The target is HsaB, the reductase subunit of a flavin-dependent monooxygenase from Hyphomicrobiales; the sequence here may be one domain of it. Such subunits supply reduced flavin to an oxygenase partner. Every structure and every verdict on binding below comes from computation, not from experiment.

Target sequence: MNMQTIDPDRFRSVMGAFPTGVAIVATECDGELFGVTINSLTSVSLEPCLLLFCTNEGSATGAAIRKRGLFSVNILGLHQSALSTRFTGTLKRRFDDLPIAFSADGLPLIQGTAAQLCCRVTTVHKAGDHDIILGEVFSGDEAACSPLVFHRGAFGSFQRA

The binder is a 63-residue miniprotein.

Starting design: MIKIELTKKQQKKYLRLRRKYREENPGKFKPGEVTLKILKDNPELGYGKSNKEAVEEILKKVL

Structure prediction before any mutation:
Amino acid sequence: MNMQTIDPDRFRSVMGAFPTGVAIVATECDGELFGVTINSLTSVSLEPCLLLFCTNEGSATGAAIRKRGLFSVNILGLHQSALSTRFTGTLKRRFDDLPIAFSADGLPLIQGTAAQLCCRVTTVHKAGDHDIILGEVFSGDEAACSPLVFHRGAFGSFQRA
Amino acid sequence: MIKIELTKKQQKKYLRLRRKYREENPGKFKPGEVTLKILKDNPELGYGKSNKEAVEEILKKVL
Repeated sequence: MNMQTIDPDRFRSVMGAFPTGVAIVATECDGELFGVTINSLTSVSLEPCLLLFCTNEGSATGAAIRKRGLFSVNILGLHQSALSTRFTGTLKRRFDDLPIAFSADGLPLIQGTAAQLCCRVTTVHKAGDHDIILGEVFSGDEAACSPLVFHRGAFGSFQRA
Repeated sequence: MIKIELTKKQQKKYLRLRRKYREENPGKFKPGEVTLKILKDNPELGYGKSNKEAVEEILKKVL
């Protein structure tokens, strides 16, 4: 039986038609800070308040989040496209010169973002070459800054219709 | 939400202490208790005007 599939590069291209926000999911684990850029953030439920996101199966941040059981979601503002690149690049994923605060549970909260959420891991599902991580949201703040948008491989802004 | 604001030097100390306290007391602390213990043992981290209110809110949740 021949199963039709899509070429991964074609899949990535077609998915680019779907605009997303950009966020950094982050945690503290054993005195170290971890963070990774995602654009797969999804609201799942209101009772309880759940969200999800996806990380590559080899992600050090994903592993730290699973070990710690808590994470922050830092939704990037328009002026923060450099942070998106910083948390997806190959060298020195650093919080060292980044303005952050800490939650009551010691989670890093990136300053200047459009919104921040604190979450507890509820479920982790393996899905192909990624993990899906569900979290229950227990705290959140938002700011009046314009969000960073990602669309067709480029950063952009939101304009009201 | 509760936000604890630290200088870069204070952040290094805070993170070092989080590792130390958890290594020395594995499984002992509930969420937030490590932060409370660190701020209690190191008052210079908790006595800033913005952090005083955060410490008080953590105390309500932990104790």

The site on the target is built mostly from strands and loops. At its middle runs the stretch from Ile100 to Gly106, with Phe102 offering an aromatic surface and Leu33 lying nearby. Acidic residues surround it: Glu28 and Asp30 on one side, Asp96 and Asp97 on another, Asp141 further off. Arg68 is the basic exception. The binder meets this surface with its first loop (Met1 to Leu6) and its first helix, which carries Lys8, Gln11, Tyr14, Leu15, Arg18, Arg19 and Arg22. Gly32, Thr35 and Ile58 add contacts near the target's Ala104 and Asp105.

## Round 1: Thr35 to Trp

The substitution is predicted to be damaging, and the starting design remains the running best. Thr35, on the binder's second helix, uses its side chain to hydrogen-bond the backbone of the target's Ala104. Trp35 keeps that bond and adds packing against Phe102, Asp105 and Gly106. The binder shifts in its modelled pose, however: Ile4 and Gln11 lose their packing on Phe102, and Lys8 loses its packing on Asp97. A likely reason is bulk, with the large ring gaining local contacts at the expense of others.

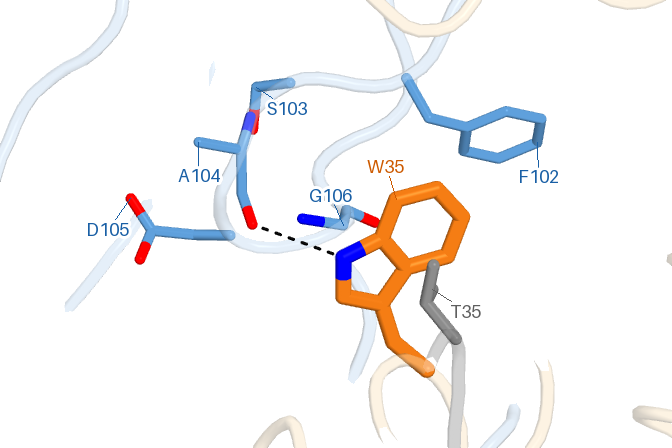
Close-up of Thr35 to Trp, old side chain gray, new one orange and target residues blue, including Phe102, Ala104, Asp105 and Gly106, with the old binder laid onto the new pose. Dashes in these pictures mark polar contacts in a single prediction; the text goes by what most predictions agree on, which may be fewer bonds.

## Round 2: Arg18 to Trp with Arg22 to Tyr

This pair comes out far behind the starting design in the prediction, so nothing is carried forward. Both arginines sit on the first helix. Arg18 forms a salt bridge with the target's Glu28 and hydrogen-bonds the backbone of Asp105; Arg22 forms salt bridges with Glu28 and Asp30. For the aromatic replacements the model offers no placement that can be trusted, so new contacts cannot be described. The loss of two positive charges facing acidic residues probably contributes, but the round cannot divide the blame between them.

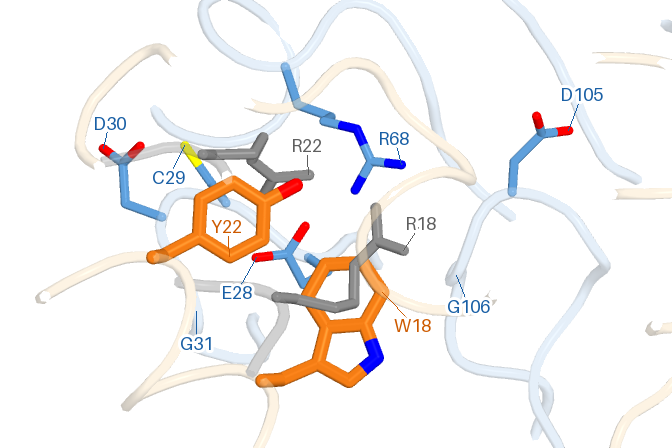
Close-up of Arg18 to Trp and Arg22 to Tyr, with target residues Glu28, Asp30, Arg68 and Asp105 among those drawn.

## Round 3: Arg18 to Lys with Arg22 to Leu

Again the double substitution is expected to be a much weaker binder than the starting design, which stays in place. This time position 18 keeps its positive charge while position 22 becomes greasy. The interface is again modelled without confidence, leaving no reliable contacts to compare. Leu22 cannot pair with Glu28 or Asp30 as Arg22 does, which may explain part of the drop; whether Lys18 also costs something remains open.

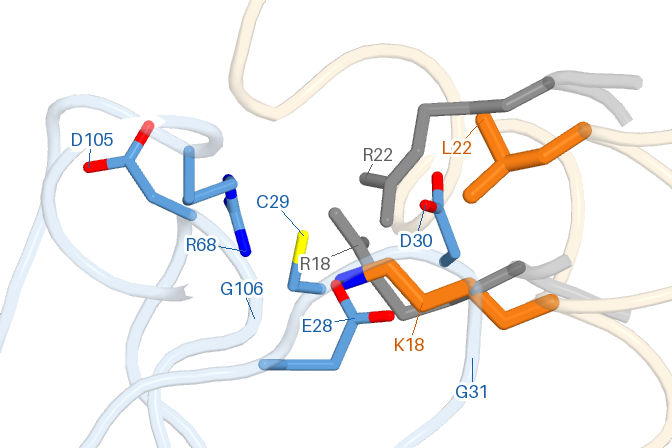
Close-up of Arg18 to Lys and Arg22 to Leu, with target residues Glu28, Asp30, Arg68 and Asp105 among those drawn.

## Round 4: Met1 to Phe with Arg22 to Gly

The pair is expected to reduce affinity, and the starting design is kept. At the tip of the first loop, Phe1 covers the same target residues as Met1, from Leu109 and Gln116 to Asp141, but the backbone hydrogen bond to Asp141 disappears. Neighbouring Lys3 also loses its packing on Leu109. On the helix, Gly22 has no side chain with which to reach Glu28 or Asp30. Lost charge pairing is a plausible factor, though the change at position 1 cannot be cleared.

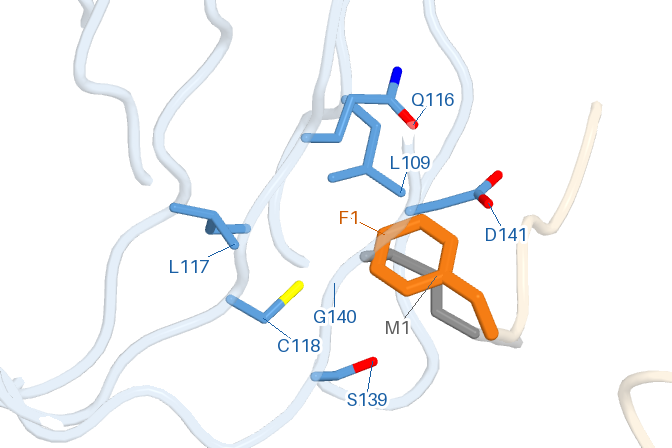
Close-up of Met1 to Phe, with target residues Leu109, Gln116, Cys118, Ser139 and Asp141 among those drawn.

## Round 5: Glu5 to Tyr with Glu57 to Lys

Together these substitutions are predicted to be advantageous, and the design carrying both becomes the running best. Glu5, in the first loop, makes only slight contact with the target's Ala101. Tyr5 packs against both Ala101 and Gln111, while Ile4 loses its packing on Phe102. Position 57, on the third helix, has no steady contact with the target before or after. The larger aromatic surface at position 5 is the likelier source of the gain, but no round tests it alone.

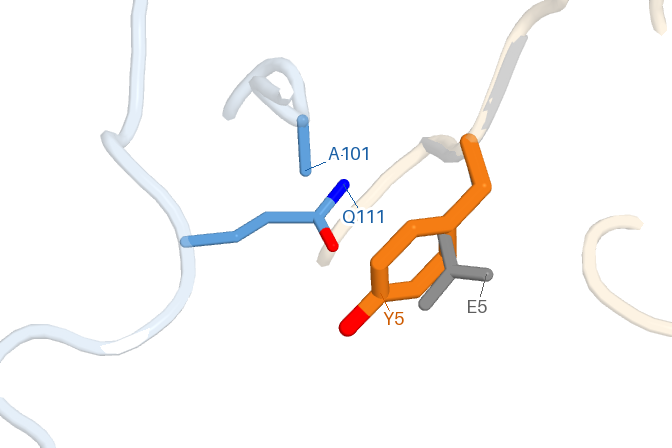
Close-up of Glu5 to Tyr, with target residues Ala101 and Gln111 drawn.

## Round 6: Leu15 to Ser with Arg19 to Asn

Measured against the new running best, this pair comes out behind in the prediction and is dropped. Leu15 packs on the target's Gly31, Leu33 and Phe102; Ser15 reaches little beyond a faint touch on Asp96. Arg19 packs on Asp30, whereas Asn19 makes no steady contact. The binder also shifts, and although Gln11 and Arg18 find new hydrogen bonds to the target's backbone, Ile2, Gln11 and Tyr14 each lose packing. Replacing a nonpolar side chain with a small polar one probably weakens the greasy centre, with an unknown share due to position 19.

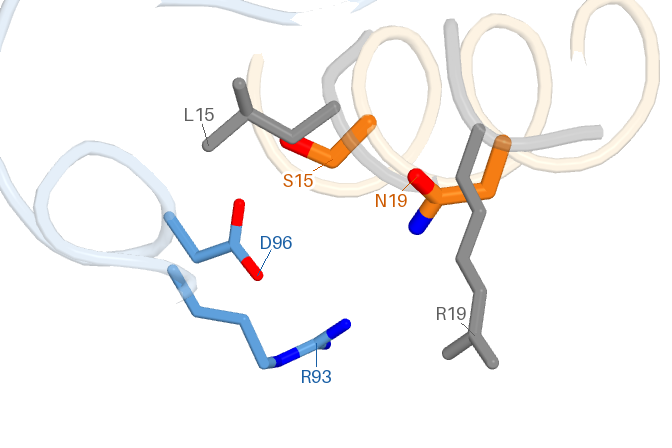
Close-up of Leu15 to Ser and Arg19 to Asn, with target residues Arg93 and Asp96 drawn and the old binder laid onto the new pose.

## Round 7: Tyr5 to Arg with Lys8 to Glu

The double substitution is predicted to be damaging, and the running best is unchanged. Tyr5 packs on Ala101 and Gln111, but Arg5 only grazes them. At the start of the first helix, Lys8 forms a salt bridge with the target's Asp97; Glu8 instead brings a second negative charge close to it. Repulsion there is a reasonable inference, alongside the poorer packing at position 5, and the two effects cannot be separated.

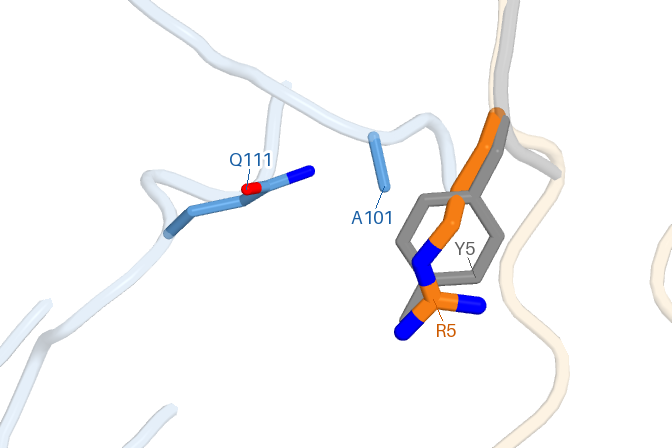
Close-up of Tyr5 to Arg, with target residues Ala101 and Gln111 drawn.

## Round 8: Leu15 to Gln

Here a single substitution is expected to make a far weaker binder, and the running best keeps Leu15. The leucine's packing on Gly31, Leu33 and Phe102 gives way to light touches on Leu33, Phe95 and Asp96. The pose shifts much as it does with Ser15: Gln11 and Arg18 gain hydrogen bonds to the target's backbone, while Ile2, Gln11 and Tyr14 lose packing. Gln is closer to Leu in size than Ser is, so polarity looks like the problem.

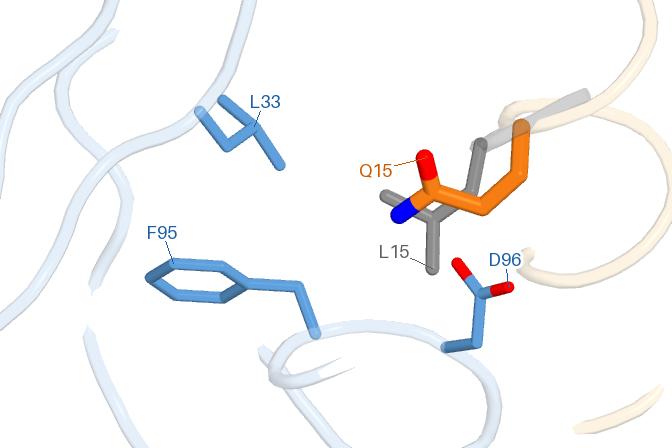
Close-up of Leu15 to Gln, with target residues Leu33, Phe95 and Asp96 drawn and the old binder laid onto the new pose.

## Round 9: Gln11 to Ala

The prediction treats this substitution as tolerated, roughly level with the running best, which is retained. Gln11 lies on the first helix and packs on the target's Ile100 and Phe102. Ala11 gives up Ile100 but still packs on Phe102. The small nonpolar side chain apparently preserves enough of the contact for the loss to matter little.

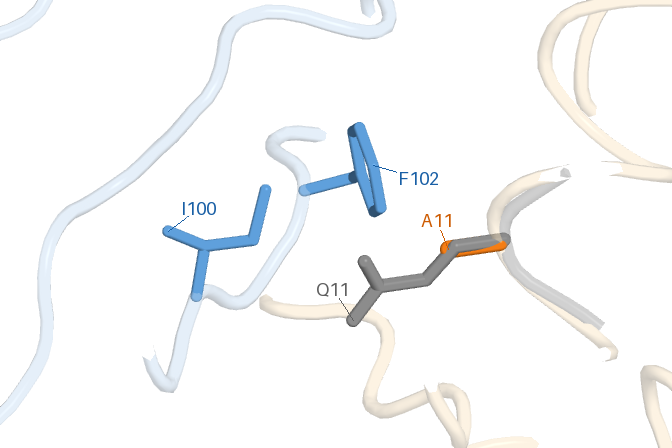
Close-up of Gln11 to Ala, with target residues Ile100 and Phe102 drawn.

## Round 10: Lys8 to Arg with Arg18 to His

This combination comes out far behind the running best in the prediction and is not adopted. Arg8 keeps the salt bridge that Lys8 makes with Asp97. At position 18 the change is greater: Arg18 pairs with Glu28, hydrogen-bonds the backbone of Asp105 and packs on Gly106, whereas His18 only packs on Asp105. Arg19 gains contacts with Asp30 and Gly31, but Leu15 loses Gly31. The missing charge pair with Glu28 is the more visible loss, though Arg8 is not tested separately.

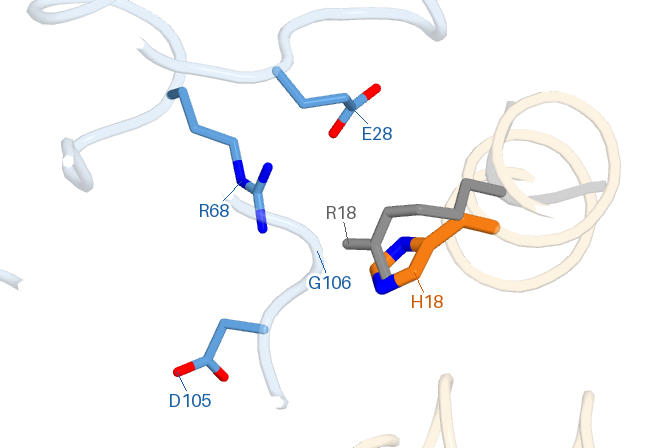
Close-up of Arg18 to His, with target residues Glu28, Arg68, Asp105 and Gly106 drawn.

## Round 11: Arg19 to Glu

The substitution is expected to reduce affinity, so Arg19 stays in the running best. Both side chains pack on the target's Asp30, and the list of contacts hardly changes. What changes is the charge: Glu19 sets a negative group against an acidic residue, where Arg19 offers a positive one. Repulsion is the natural inference.

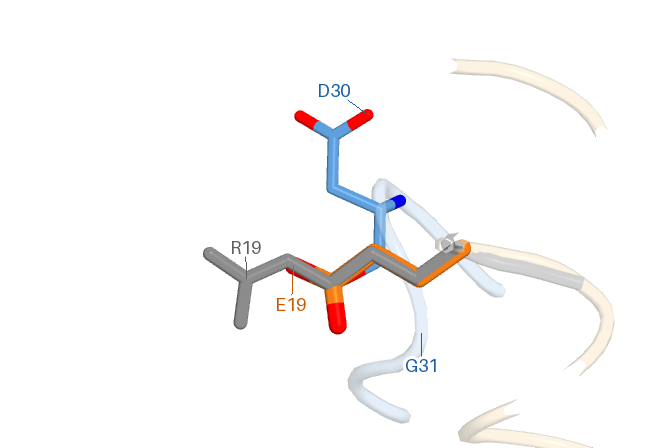
Close-up of Arg19 to Glu, with target residues Asp30 and Gly31 drawn.

## Round 12: Tyr5 to Lys with Gln11 to Phe

The pair is predicted to be strongly damaging, and the running best stands. Lys5 only brushes Ala101 and Gln111, where Tyr5 packs. Phe11 trades Ile100 for Leu33 while keeping Phe102. Around it, Ile2 loses Ala104, Tyr14 loses Phe102, and Leu15 exchanges Leu33 for Glu28. Phe11 may be too large to fit without disturbing its neighbours, but the weaker contact at position 5 could also contribute.

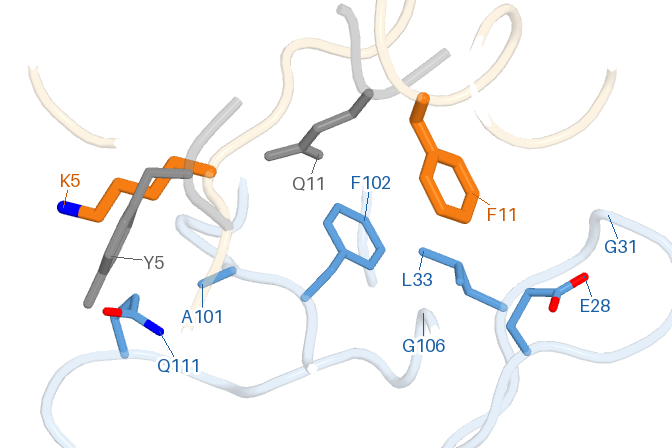
Close-up of Gln11 to Phe and Tyr5 to Lys, with target residues Glu28, Leu33, Ala101, Phe102 and Gln111 among those drawn.

## Round 13: Arg18 to Gln with Lys49 to Glu

Against the running best, this double substitution is expected to be a weaker binder, and it is set aside. Gln18 merely touches Glu28 and Gly106, losing the salt bridge to Glu28 and the hydrogen bond to the backbone of Asp105. Position 49, on the third helix, has no steady target contact in either form. The loss of positive charge at position 18 offers the clearer explanation, without ruling out an effect from Glu49.

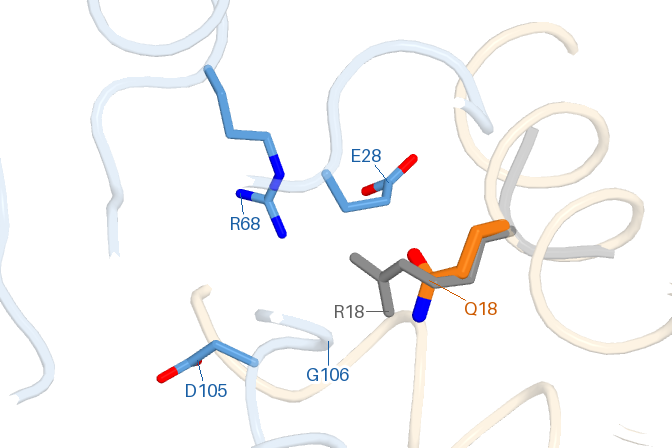
Close-up of Arg18 to Gln, with target residues Glu28, Arg68, Asp105 and Gly106 drawn.

## Round 14: Ile2 to Trp

Trp2 is predicted to be damaging, and the running best keeps Ile2. In the first loop, both side chains pack on the target's Ala104, and with Trp2 in place Ile4 even regains packing on Phe102. The contacts therefore do not explain the result; they show only that a larger aromatic group brings no predicted benefit here.

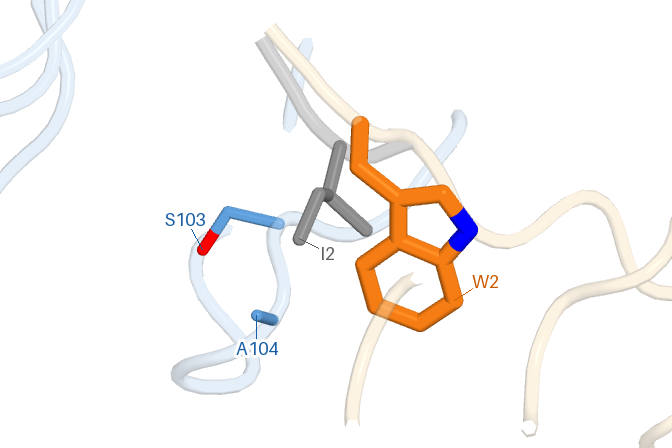
Close-up of Ile2 to Trp, with target residues Ser103 and Ala104 drawn.

## Round 15: Arg22 to Lys with Lys61 to Glu

The pair comes out ahead in the prediction and becomes the running best. In the preceding design, Arg22 lies near the target's Arg68, a like charge, without a salt bridge. Lys22 still lies near Arg68 but now pairs with Glu28. On the third helix, Lys61 barely reaches Asp105, and Glu61 has no steady contact. Ile4 regains Phe102, and Lys8 gains hydrogen bonds to the backbone of Phe95 and Leu98. The new charge pair may help, but the gain belongs to the two substitutions jointly.

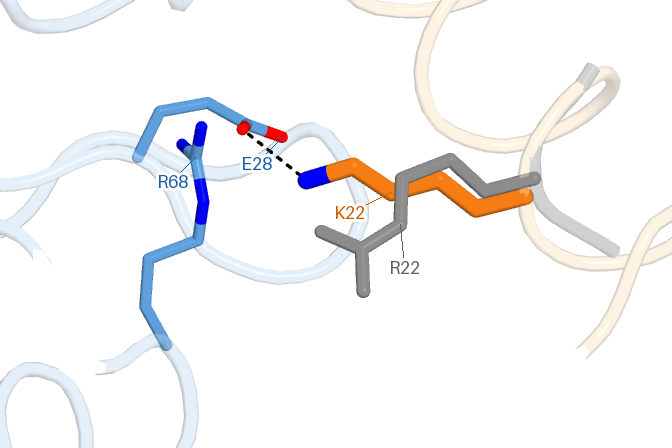
Close-up of Arg22 to Lys, with target residues Glu28 and Arg68 drawn.

## Round 16: Tyr47 to Glu

This substitution is expected to enhance affinity, and it joins the running best. Position 47 lies in a loop with no steady target contact, whether Tyr or Glu. Elsewhere, Ile4 loses its packing on Phe102 and Lys8 loses its hydrogen bonds to the backbone of Phe95 and Leu98. The contacts therefore give no reason for the predicted gain.

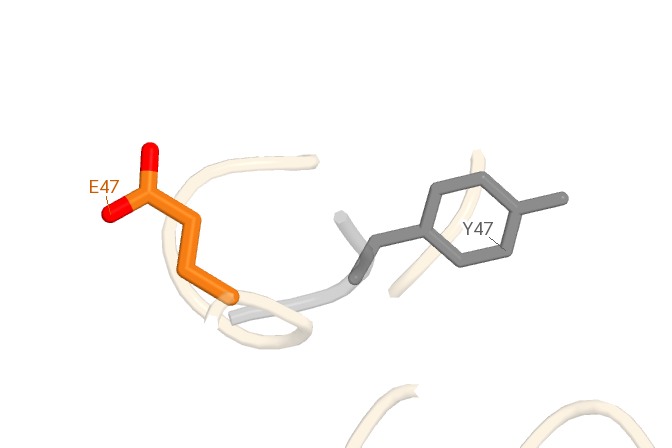
Close-up of Tyr47 to Glu with the old binder laid onto the new pose; no target residue is close enough to be drawn.

## The final design

The overall best is the design from round 16. It carries Glu5 to Tyr, Arg22 to Lys, Tyr47 to Glu, Glu57 to Lys and Lys61 to Glu, and is predicted to be a far stronger binder than the starting design.

Final design: MIKIYLTKKQQKKYLRLRRKYKEENPGKFKPGEVTLKILKDNPELGEGKSNKEAVEKILKEVL

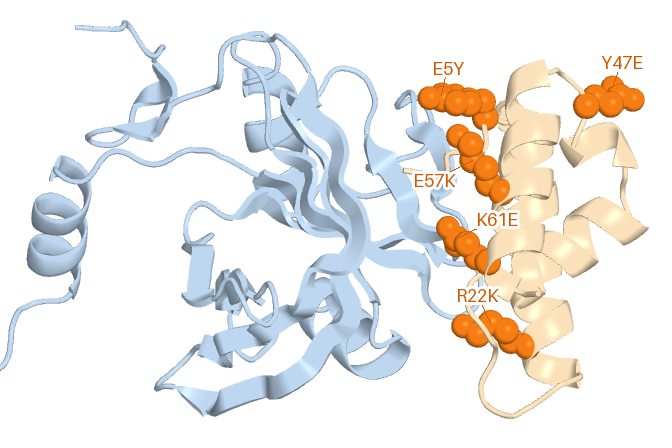
The whole final complex, target pale blue and binder pale orange, with the side chains that differ from the start shown as orange spheres.

## What this target wants from a binder

The predictions favor a nonpolar centre ringed by positive charge. Position 15 gives the clearest lesson: Leu packs on Gly31, Leu33 and Phe102, and polar replacements fare worse, with Gln doing so alone. Position 11 is more forgiving of Ala, while Phe there appears only in a losing pair. Tyr at position 5 suits Ala101 and Gln111 better than Glu, Arg or Lys in the rounds tried, though always alongside another substitution.

Facing Glu28 and Asp30, the helix favors basic residues. Every replacement of Arg18 loses, even Lys, but each comes with a partner. At position 19, Glu alone is damaging beside Asp30. Position 22 seems to want a positive charge: Tyr, Leu and Gly appear in losing pairs and Lys in a winning one, although its salt bridge to Glu28 is absent from the final model. Near Asp97, a basic residue at position 8 is the sensible choice, but the evidence is again shared.

Added bulk is no safe route to improvement, since Trp is predicted to be damaging at both position 2 and position 35. What the predictions advise against is polar side chains at the centre, negative charge facing the acidic rim, and large rings where smaller residues already fit. The gain from Glu47 is a reminder that some predicted improvements have no explanation in the contacts.